# Shaping a nanobody for a DUF6922 protein

The target is a DUF6922 domain-containing protein from the Parcubacteria group, and the sequence used here may be just one of its domains.

Target sequence: MNTNEKGSLPEIFRPILWSYRFEDMDIKKHKQAIIIQAINYGTLEHWRWIDRTYGREEIRKVMQEISSTTLRAHVKKLAFLLFGLAGQQRT

The site is mostly helical. It combines a hydrophobic patch (L44, W47, L78, L81 and L82) with polar and charged residues, including T43, R48, R56, H74 and K77. The binder is a 125-residue nanobody, which approaches with its three variable loops, CDR1, CDR2 and CDR3.

Starting nanobody: QVQLVESGGGVVQTGDSLMLSCTVSGHSISDVAVGWFRQTPRKQREFVAAIIVAFDLTIYGNSVKGRFTVSRDNAKNMVYLRMNSLKPEDTAVYFCAVKLDPLRFDDDPSDFDYWGQGTQVTVSS

Predicted complex (target, then binder):
Amino acid sequence: MNTNEKGSLPEIFRPILWSYRFEDMDIKKHKQAIIIQAINYGTLEHWRWIDRTYGREEIRKVMQEISSTTLRAHVKKLAFLLFGLAGQQRT
Amino acid sequence: QVQLVESGGGVVQTGDSLMLSCTVSGHSISDVAVGWFRQTPRKQREFVAAIIVAFDLTIYGNSVKGRFTVSRDNAKNMVYLRMNSLKPEDTAVYFCAVKLDPLRFDDDPSDFDYWGQGTQVTVSS
């Protein structure tokens, strides 16, 4: 898969960003939306891309800022294991 | 179609180490979760350890954490379980298993798609 330019969001993200105007998405500005949509609706390739692009620390920060109900149930276990949020969030 | 073959089982003494191998055919381990489970006659299969190769993520059951280590060799499409400080309660048939969708990983044996035939590990006093 090719990236178009430094900072360009790959076309594989278009289908999982259906509620956004894809052409307006910015990897830095819209980091939280991109991460949440990749985790909730992405394939292994989406998860690889966010891991490589943002790194575990940045993804962990996003995970800490969102409500636990933002993530779909079936992805929570791996998301918490991989990005450092084993167990439940505090309210 | 995915096939798995375990090897390296045997009879050892308490305190010994042993390494099991899992040869995976028909799918790249890079794209899957590979788990190790064990079973004794009176119990359901117990989760031992897993690796999700895409992320270098290893997961261990509480009873083996600190004693067992999972590793892989992508070129050979193999996963290994190194078992240190073995105890009699580690005696079991050990299985490797593949889950094709690693994003839905759970340590429940019913969630794994393909299984090996198992290899016996017996730990004597």

Residues are numbered sequentially along each chain, without an antibody numbering scheme. Every structure and outcome here is computed, from comparisons of predicted interfaces, and none is measured. Each variant is built on and compared with the current lead, the best design up to that point. Substitutions are always in the binder.

## 1. What does D31R + D106H do?

The modelled interaction gets much weaker. In the lead, binder D31 in CDR1 forms a salt bridge with target R48, and D106 in CDR3 forms another with target K77. The variant has no reliable pose, but removing both acids and facing one arginine with another is a plausible cause.

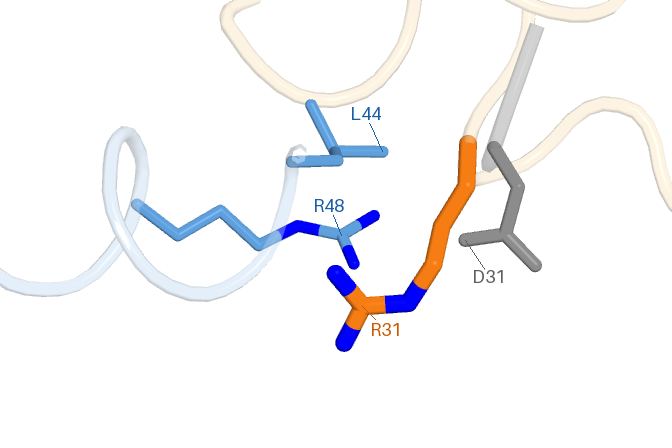
D31R near target L44 and R48, overlaid on the lead's pose, with the old side chain gray, the new one orange and target residues blue. Only one of the repeated predictions is pictured each time, with dashes for its possible hydrogen bonds; the description keeps to bonds found in a majority of the models.

## 2. How does D31M + D107E fare?

This pair sharply weakens the modelled interaction. Binder M31 rests against target L44, giving up the salt bridge to R48. In CDR3, E107 keeps the bridge that D107 made to target K77. Binder D106, however, loses its own bridge, and S30 loses its backbone hydrogen bond to target R48. One hydrophobic contact seems poor compensation.

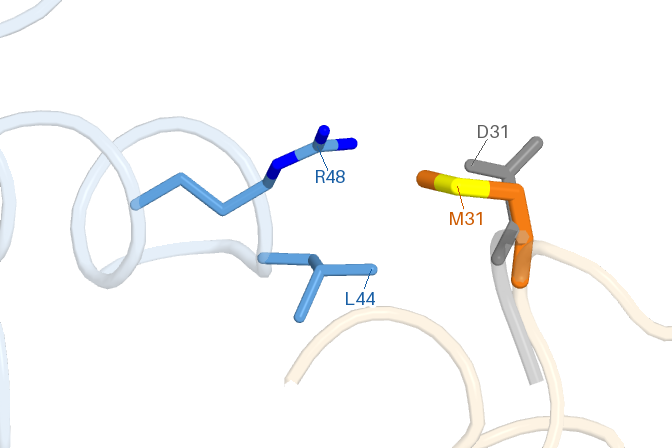
D31M with target L44 and R48.

## 3. What happens with L57Y + D106N?

The modelled interaction is far weaker, and the binder's placement becomes uncertain. Binder L57 in CDR2 normally lies against target L81 and L82, where tyrosine may be too bulky. Asparagine resembles D106 in shape but lacks the charge to pair with target K77.

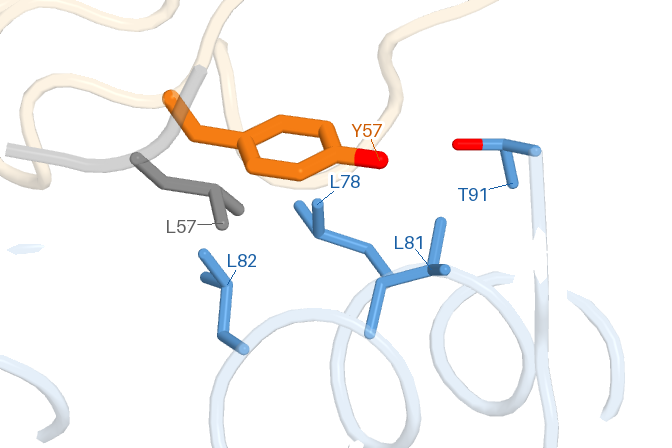
L57Y with target L78, L81, L82 and T91.

## 4. What comes of F55V + L103S?

The modelled interaction weakens greatly. In the lead, binder F55 in CDR2 touches target L44, W47 and L82 and makes a backbone hydrogen bond to R56. Binder L103 in CDR3 covers target T43, L44 and W47. Shrinking both probably leaves the hydrophobic patch poorly covered, though no dependable pose confirms it.

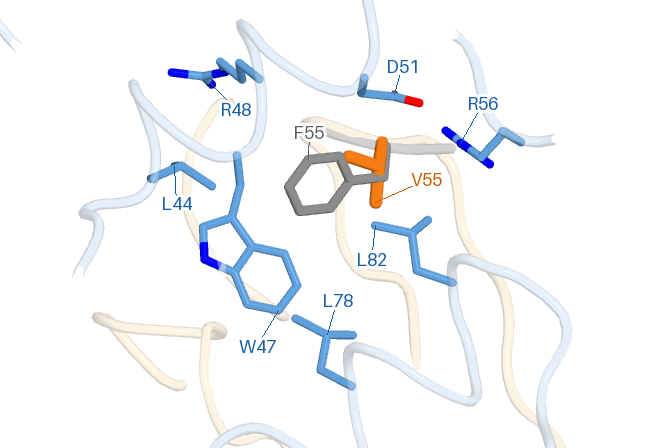
F55V, overlaid on the lead's pose, near target L44, W47, R56 and L82.

## 5. Where does F55W + D106Y lead?

It leads to a much weaker modelled interaction, with no settled pose. Tryptophan is aromatic like binder F55 but needs more room among target L44, W47 and L82. Tyrosine at 106 cannot make the salt bridge to target K77. Either change could be responsible.

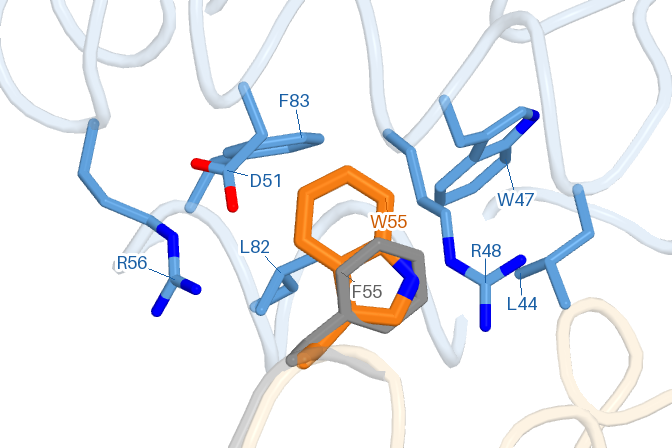
F55W, overlaid on the lead's pose, near target L44, W47, R56 and L82.

## 6. What about F55Y + D107Y?

The modelled interaction loses much of its strength, and the complex cannot be placed reliably. F55Y adds only a hydroxyl, but burying one among the target's leucines is costly without a hydrogen-bond partner. D107Y also removes one of the two acids facing target K77.

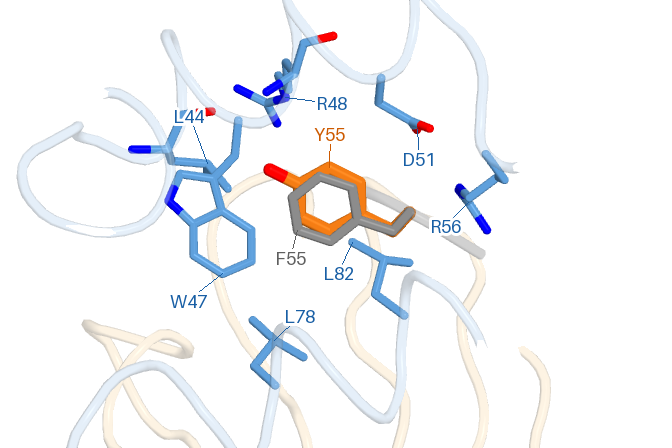
F55Y, overlaid on the lead's pose, near target L44, W47, R56 and L82.

## 7. What does S30Y + F55Y change?

This variant has a far weaker modelled interaction and an uncertain pose. Binder S30 in CDR1 contacts target R48 through a backbone hydrogen bond, which a large ring might disturb. F55Y has now fared badly with two different partners, making it a suspect without isolating it.

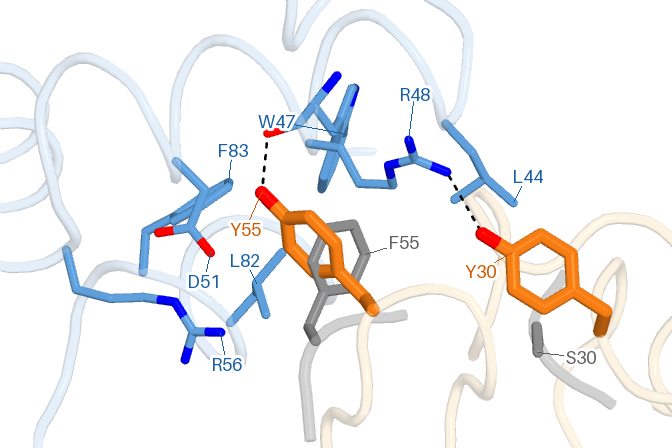
S30Y + F55Y with target L44, W47, R48, R56 and L82.

## 8. How does I52Y + F105V compare?

The modelled interaction becomes much weaker. In the lead, binder I52 in CDR2 sits against target L78, while F105 in CDR3 only grazes target K77. No trustworthy pose emerges. Tyrosine might crowd L78, or valine might leave the binder's own loop less well supported.

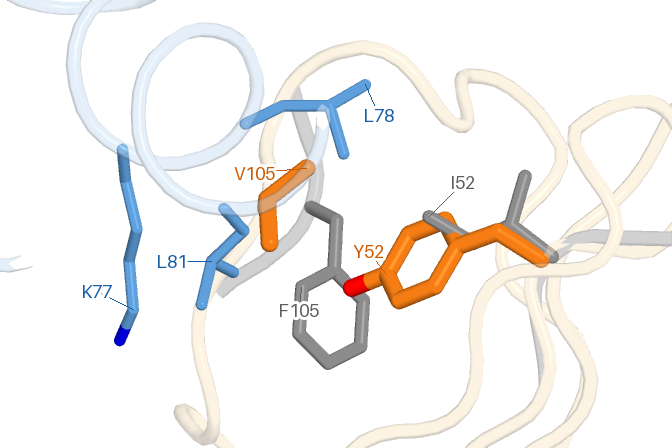
I52Y + F105V, overlaid on the lead's pose, near target K77, L78 and L81.

## 9. What follows from R104M + D107E?

The modelled interaction is essentially unchanged, so the lead stays. In CDR3, binder M104 leans on target H74 as R104 did, suggesting that this contact uses the side chain's length more than its charge. E107 only brushes target K77, so the salt bridge from 107 may be dispensable.

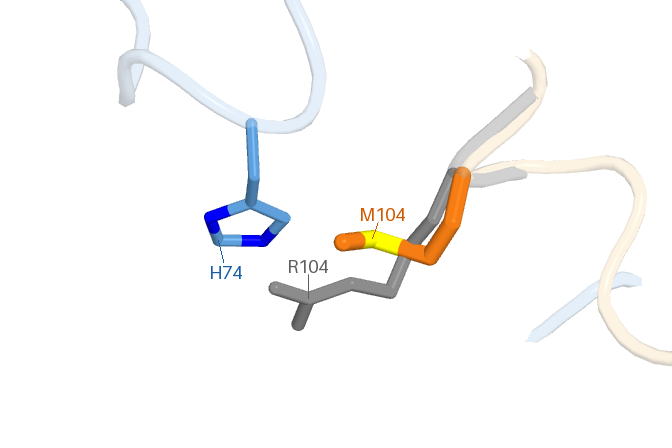
R104M with target H74.

## 10. What is the effect of S30Q + F105Q?

A much weaker modelled interaction results, without a credible pose. Binder S30's bond to target R48 involves the backbone and need not depend on serine. F105 hardly reaches target K77, so contacts explain little, although losing its ring could alter the shape of CDR3.

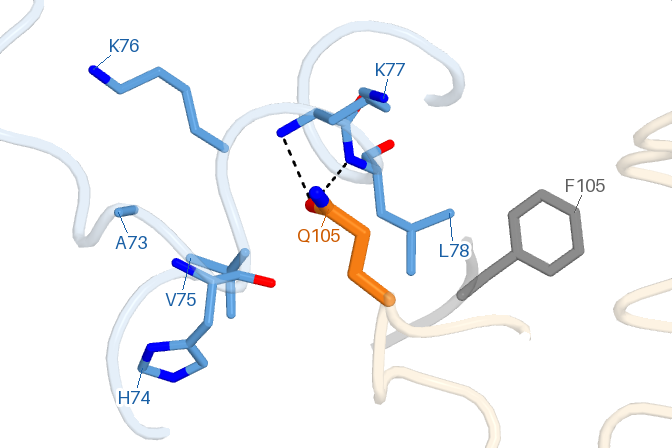
F105Q with target H74, K77 and L78.

## 11. How does P102F + L103F turn out?

The modelled interaction weakens severely, leaving the pose unresolved. Binder P102 touches target L44, next to L103's contacts with T43, L44 and W47. Proline restrains a loop's backbone, so replacing it while adding two adjacent rings may both reshape and crowd CDR3.

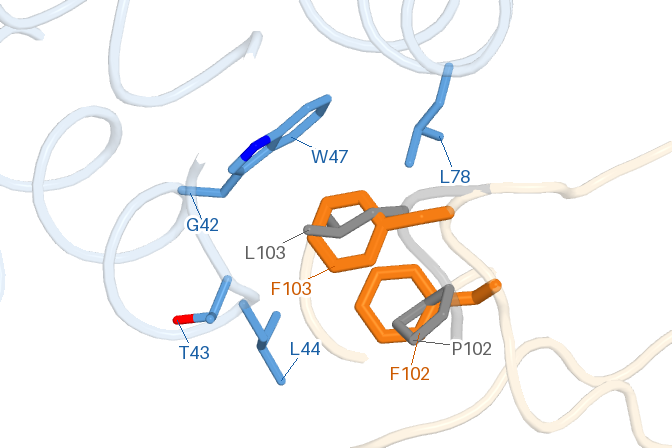
P102F + L103F with target G42, T43, L44, W47 and L78.

## 12. What does L103F + D107R bring?

The modelled interaction gets weaker. Binder F103 keeps target L44 and W47 and reaches L78, but leaves T43. R107 makes no lasting contact where D107 paired with target K77. Binder I52, A54 and R104 also lose touch with target L78, L44 and H74, respectively, suggesting that the ring or the charge reversal shifts the interface.

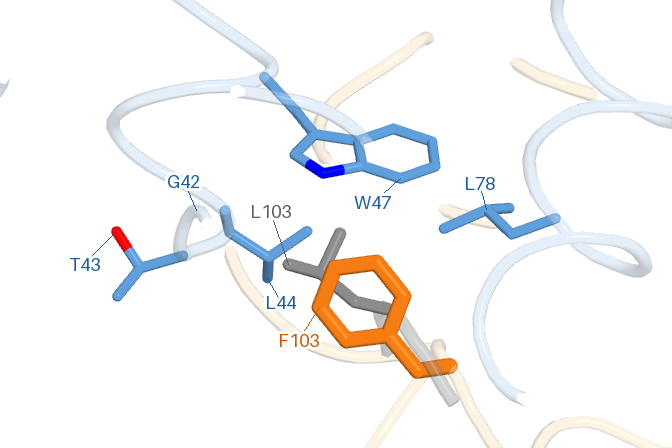
L103F with target G42, T43, L44, W47 and L78.

## 13. How does L57E + L103Y play out?

The modelled interaction ends up far weaker, with no clear pose. Binder L57 faces target L81 and L82, which offer nothing to offset glutamate's charge. At 103, tyrosine brings bulk and a hydroxyl to the spot leucine filled beside target L44 and W47. Both are plausible mismatches.

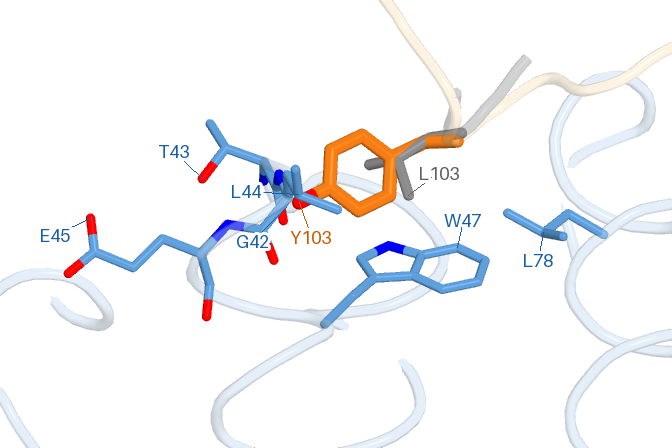
L103Y, overlaid on the lead's pose, near target T43, L44, W47 and L78.

## 14. What happens with I52W + D107H?

This combination greatly weakens the modelled interaction and leaves the placement in doubt. Histidine gives up binder D107's salt bridge to target K77. Tryptophan, like tyrosine before it, may be too large for the space I52 occupies beside target L78.

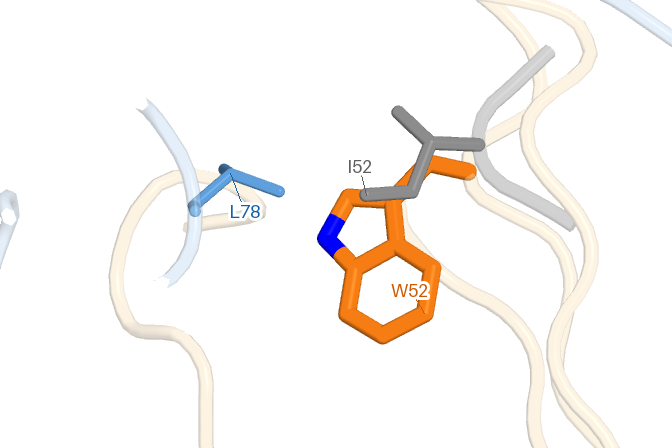
I52W with target L78.

## 15. What comes of K99L + F105W?

The modelled interaction gets stronger, and this variant becomes the current lead. Where binder F105 grazed target K77, the larger W105 rests on L78. Binder D106 adds close packing against K77, while D107 loses its salt bridge. Position 99 in CDR3 has no stable target contact before or after. Extra hydrophobic coverage is a reasonable explanation, but K99L could help indirectly.

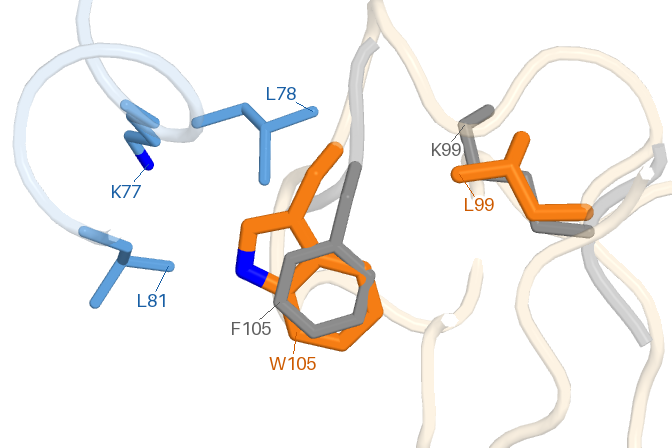
K99L + F105W with target K77, L78 and L81.

## 16. How does S30Q + D111E fare?

The pair strengthens the modelled interaction, and both substitutions are carried forward. Binder Q30 retains the backbone hydrogen bond to target R48, and position 111 in CDR3 has no persistent target contact as either acid. The contacts do not explain the gain. In hindsight, F105Q looks the likelier problem in variant 10, although the lead has changed since.

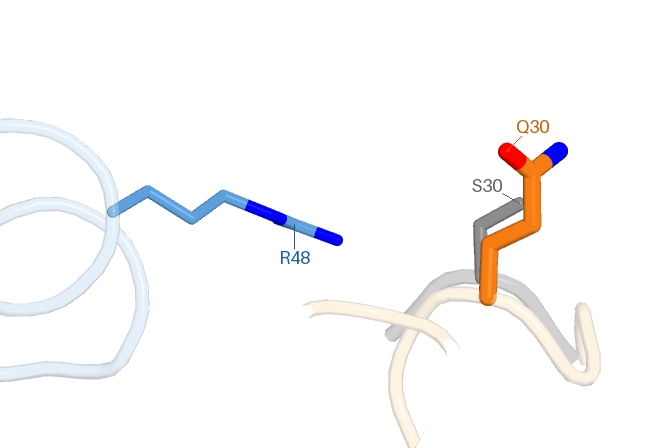
S30Q with target R48.

## 17. What does F55L + L57D do?

The modelled interaction becomes far weaker, and no convincing pose remains. Leucine is hydrophobic but lacks the flat ring that binder F55 presents to target L44, W47 and L82. Aspartate puts a charge where the lead's L57 touches target L82. Together they probably undermine CDR2's fit to the patch.

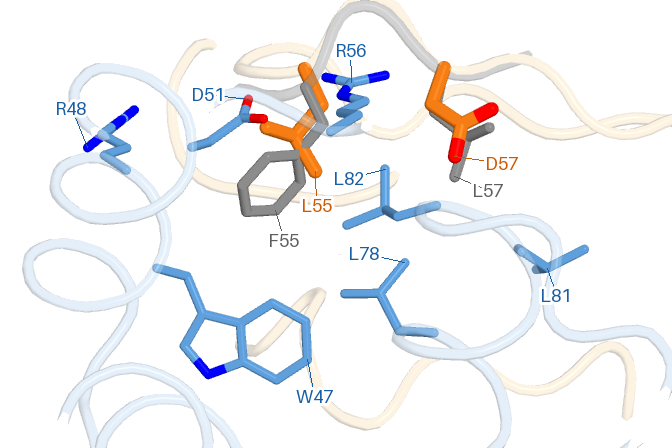
F55L + L57D, overlaid on the lead's pose, near target W47, L78, L81 and L82.

## 18. What is the effect of Q30E + L103I?

A stronger modelled interaction makes this the new lead. Binder E30 keeps the backbone hydrogen bond to target R48, and I103 keeps leucine's contacts with target T43, L44 and W47. Binder W105 actually loses its contact with target L78. A negative charge near R48 or a snugger fit for isoleucine might help, but the contacts establish neither.

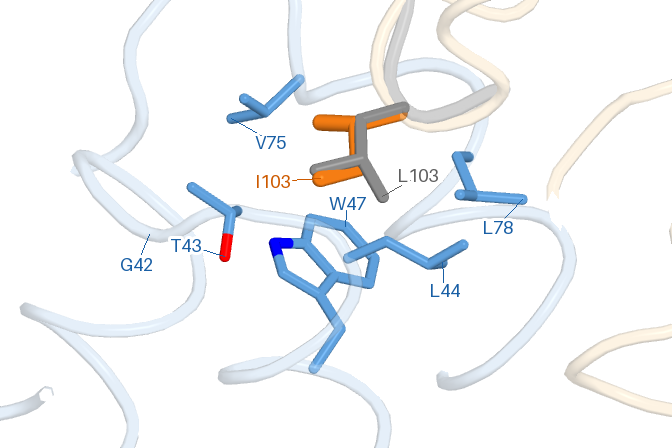
L103I with target T43, L44, W47 and L78.

## 19. Where does F55H + D106G lead?

The modelled interaction gets much weaker, and the pose is unreliable. By now binder F55 touches target L44, W47, L78 and L82, a setting likely to disfavor the more polar histidine. Glycine removes both D106's packing and its salt bridge with target K77, and may loosen the loop.

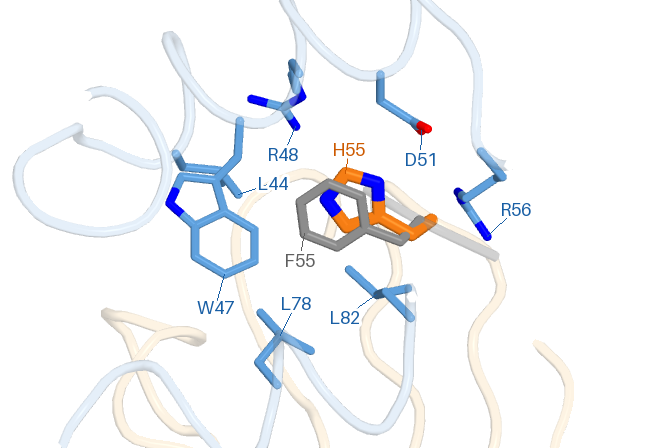
F55H, overlaid on the lead's pose, near target L44, W47, L78 and L82.

## What this target wants from a binder

Variant 18 is the best design overall, carrying S30E + K99L + L103I + F105W + D111E relative to the start. Its modelled interaction is much stronger than the starting design's, and its interface is predicted with confidence.

Final nanobody: QVQLVESGGGVVQTGDSLMLSCTVSGHSIEDVAVGWFRQTPRKQREFVAAIIVAFDLTIYGNSVKGRFTVSRDNAKNMVYLRMNSLKPEDTAVYFCAVLLDPIRWDDDPSEFDYWGQGTQVTVSS

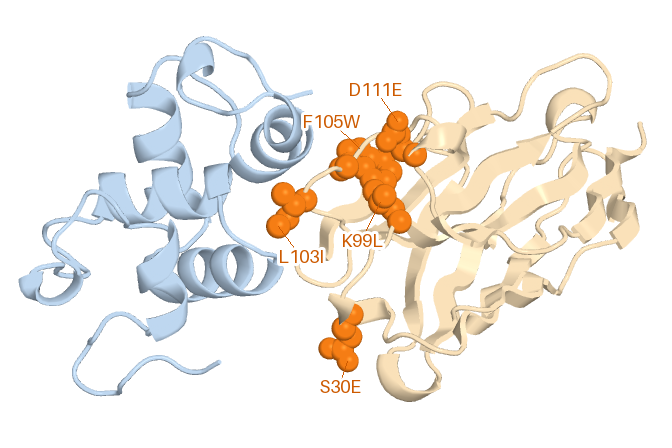
The final complex, with the target pale blue, the binder pale orange and side chains that differ from the start as orange spheres.

The predictions favor a closely fitted hydrophobic center. Binder F55 spans target L44, W47, L78 and L82, and every variant replacing it fares far worse. Beside it, isoleucine or leucine at 103 covers target T43, L44 and W47. Binder A54 and P102 add to the coverage of L44, while L57, I59 and W105 all meet target L81 in the final design.

Around that center, they favor acids facing the target's basic residues: binder D31 for R48 and D106 for K77. The salt bridge from D107 appears optional. Position 30 keeps its backbone hydrogen bond as serine, glutamine or glutamate, and either arginine or methionine at 104 can rest on target H74.

Because substitutions always come in pairs, each position's preference is an inference. With that limit, the predictions favor keeping F55, P102, D31 and D106 and a large aromatic at 105, while avoiding rings at 52 and 103 and charge or extra bulk at 57.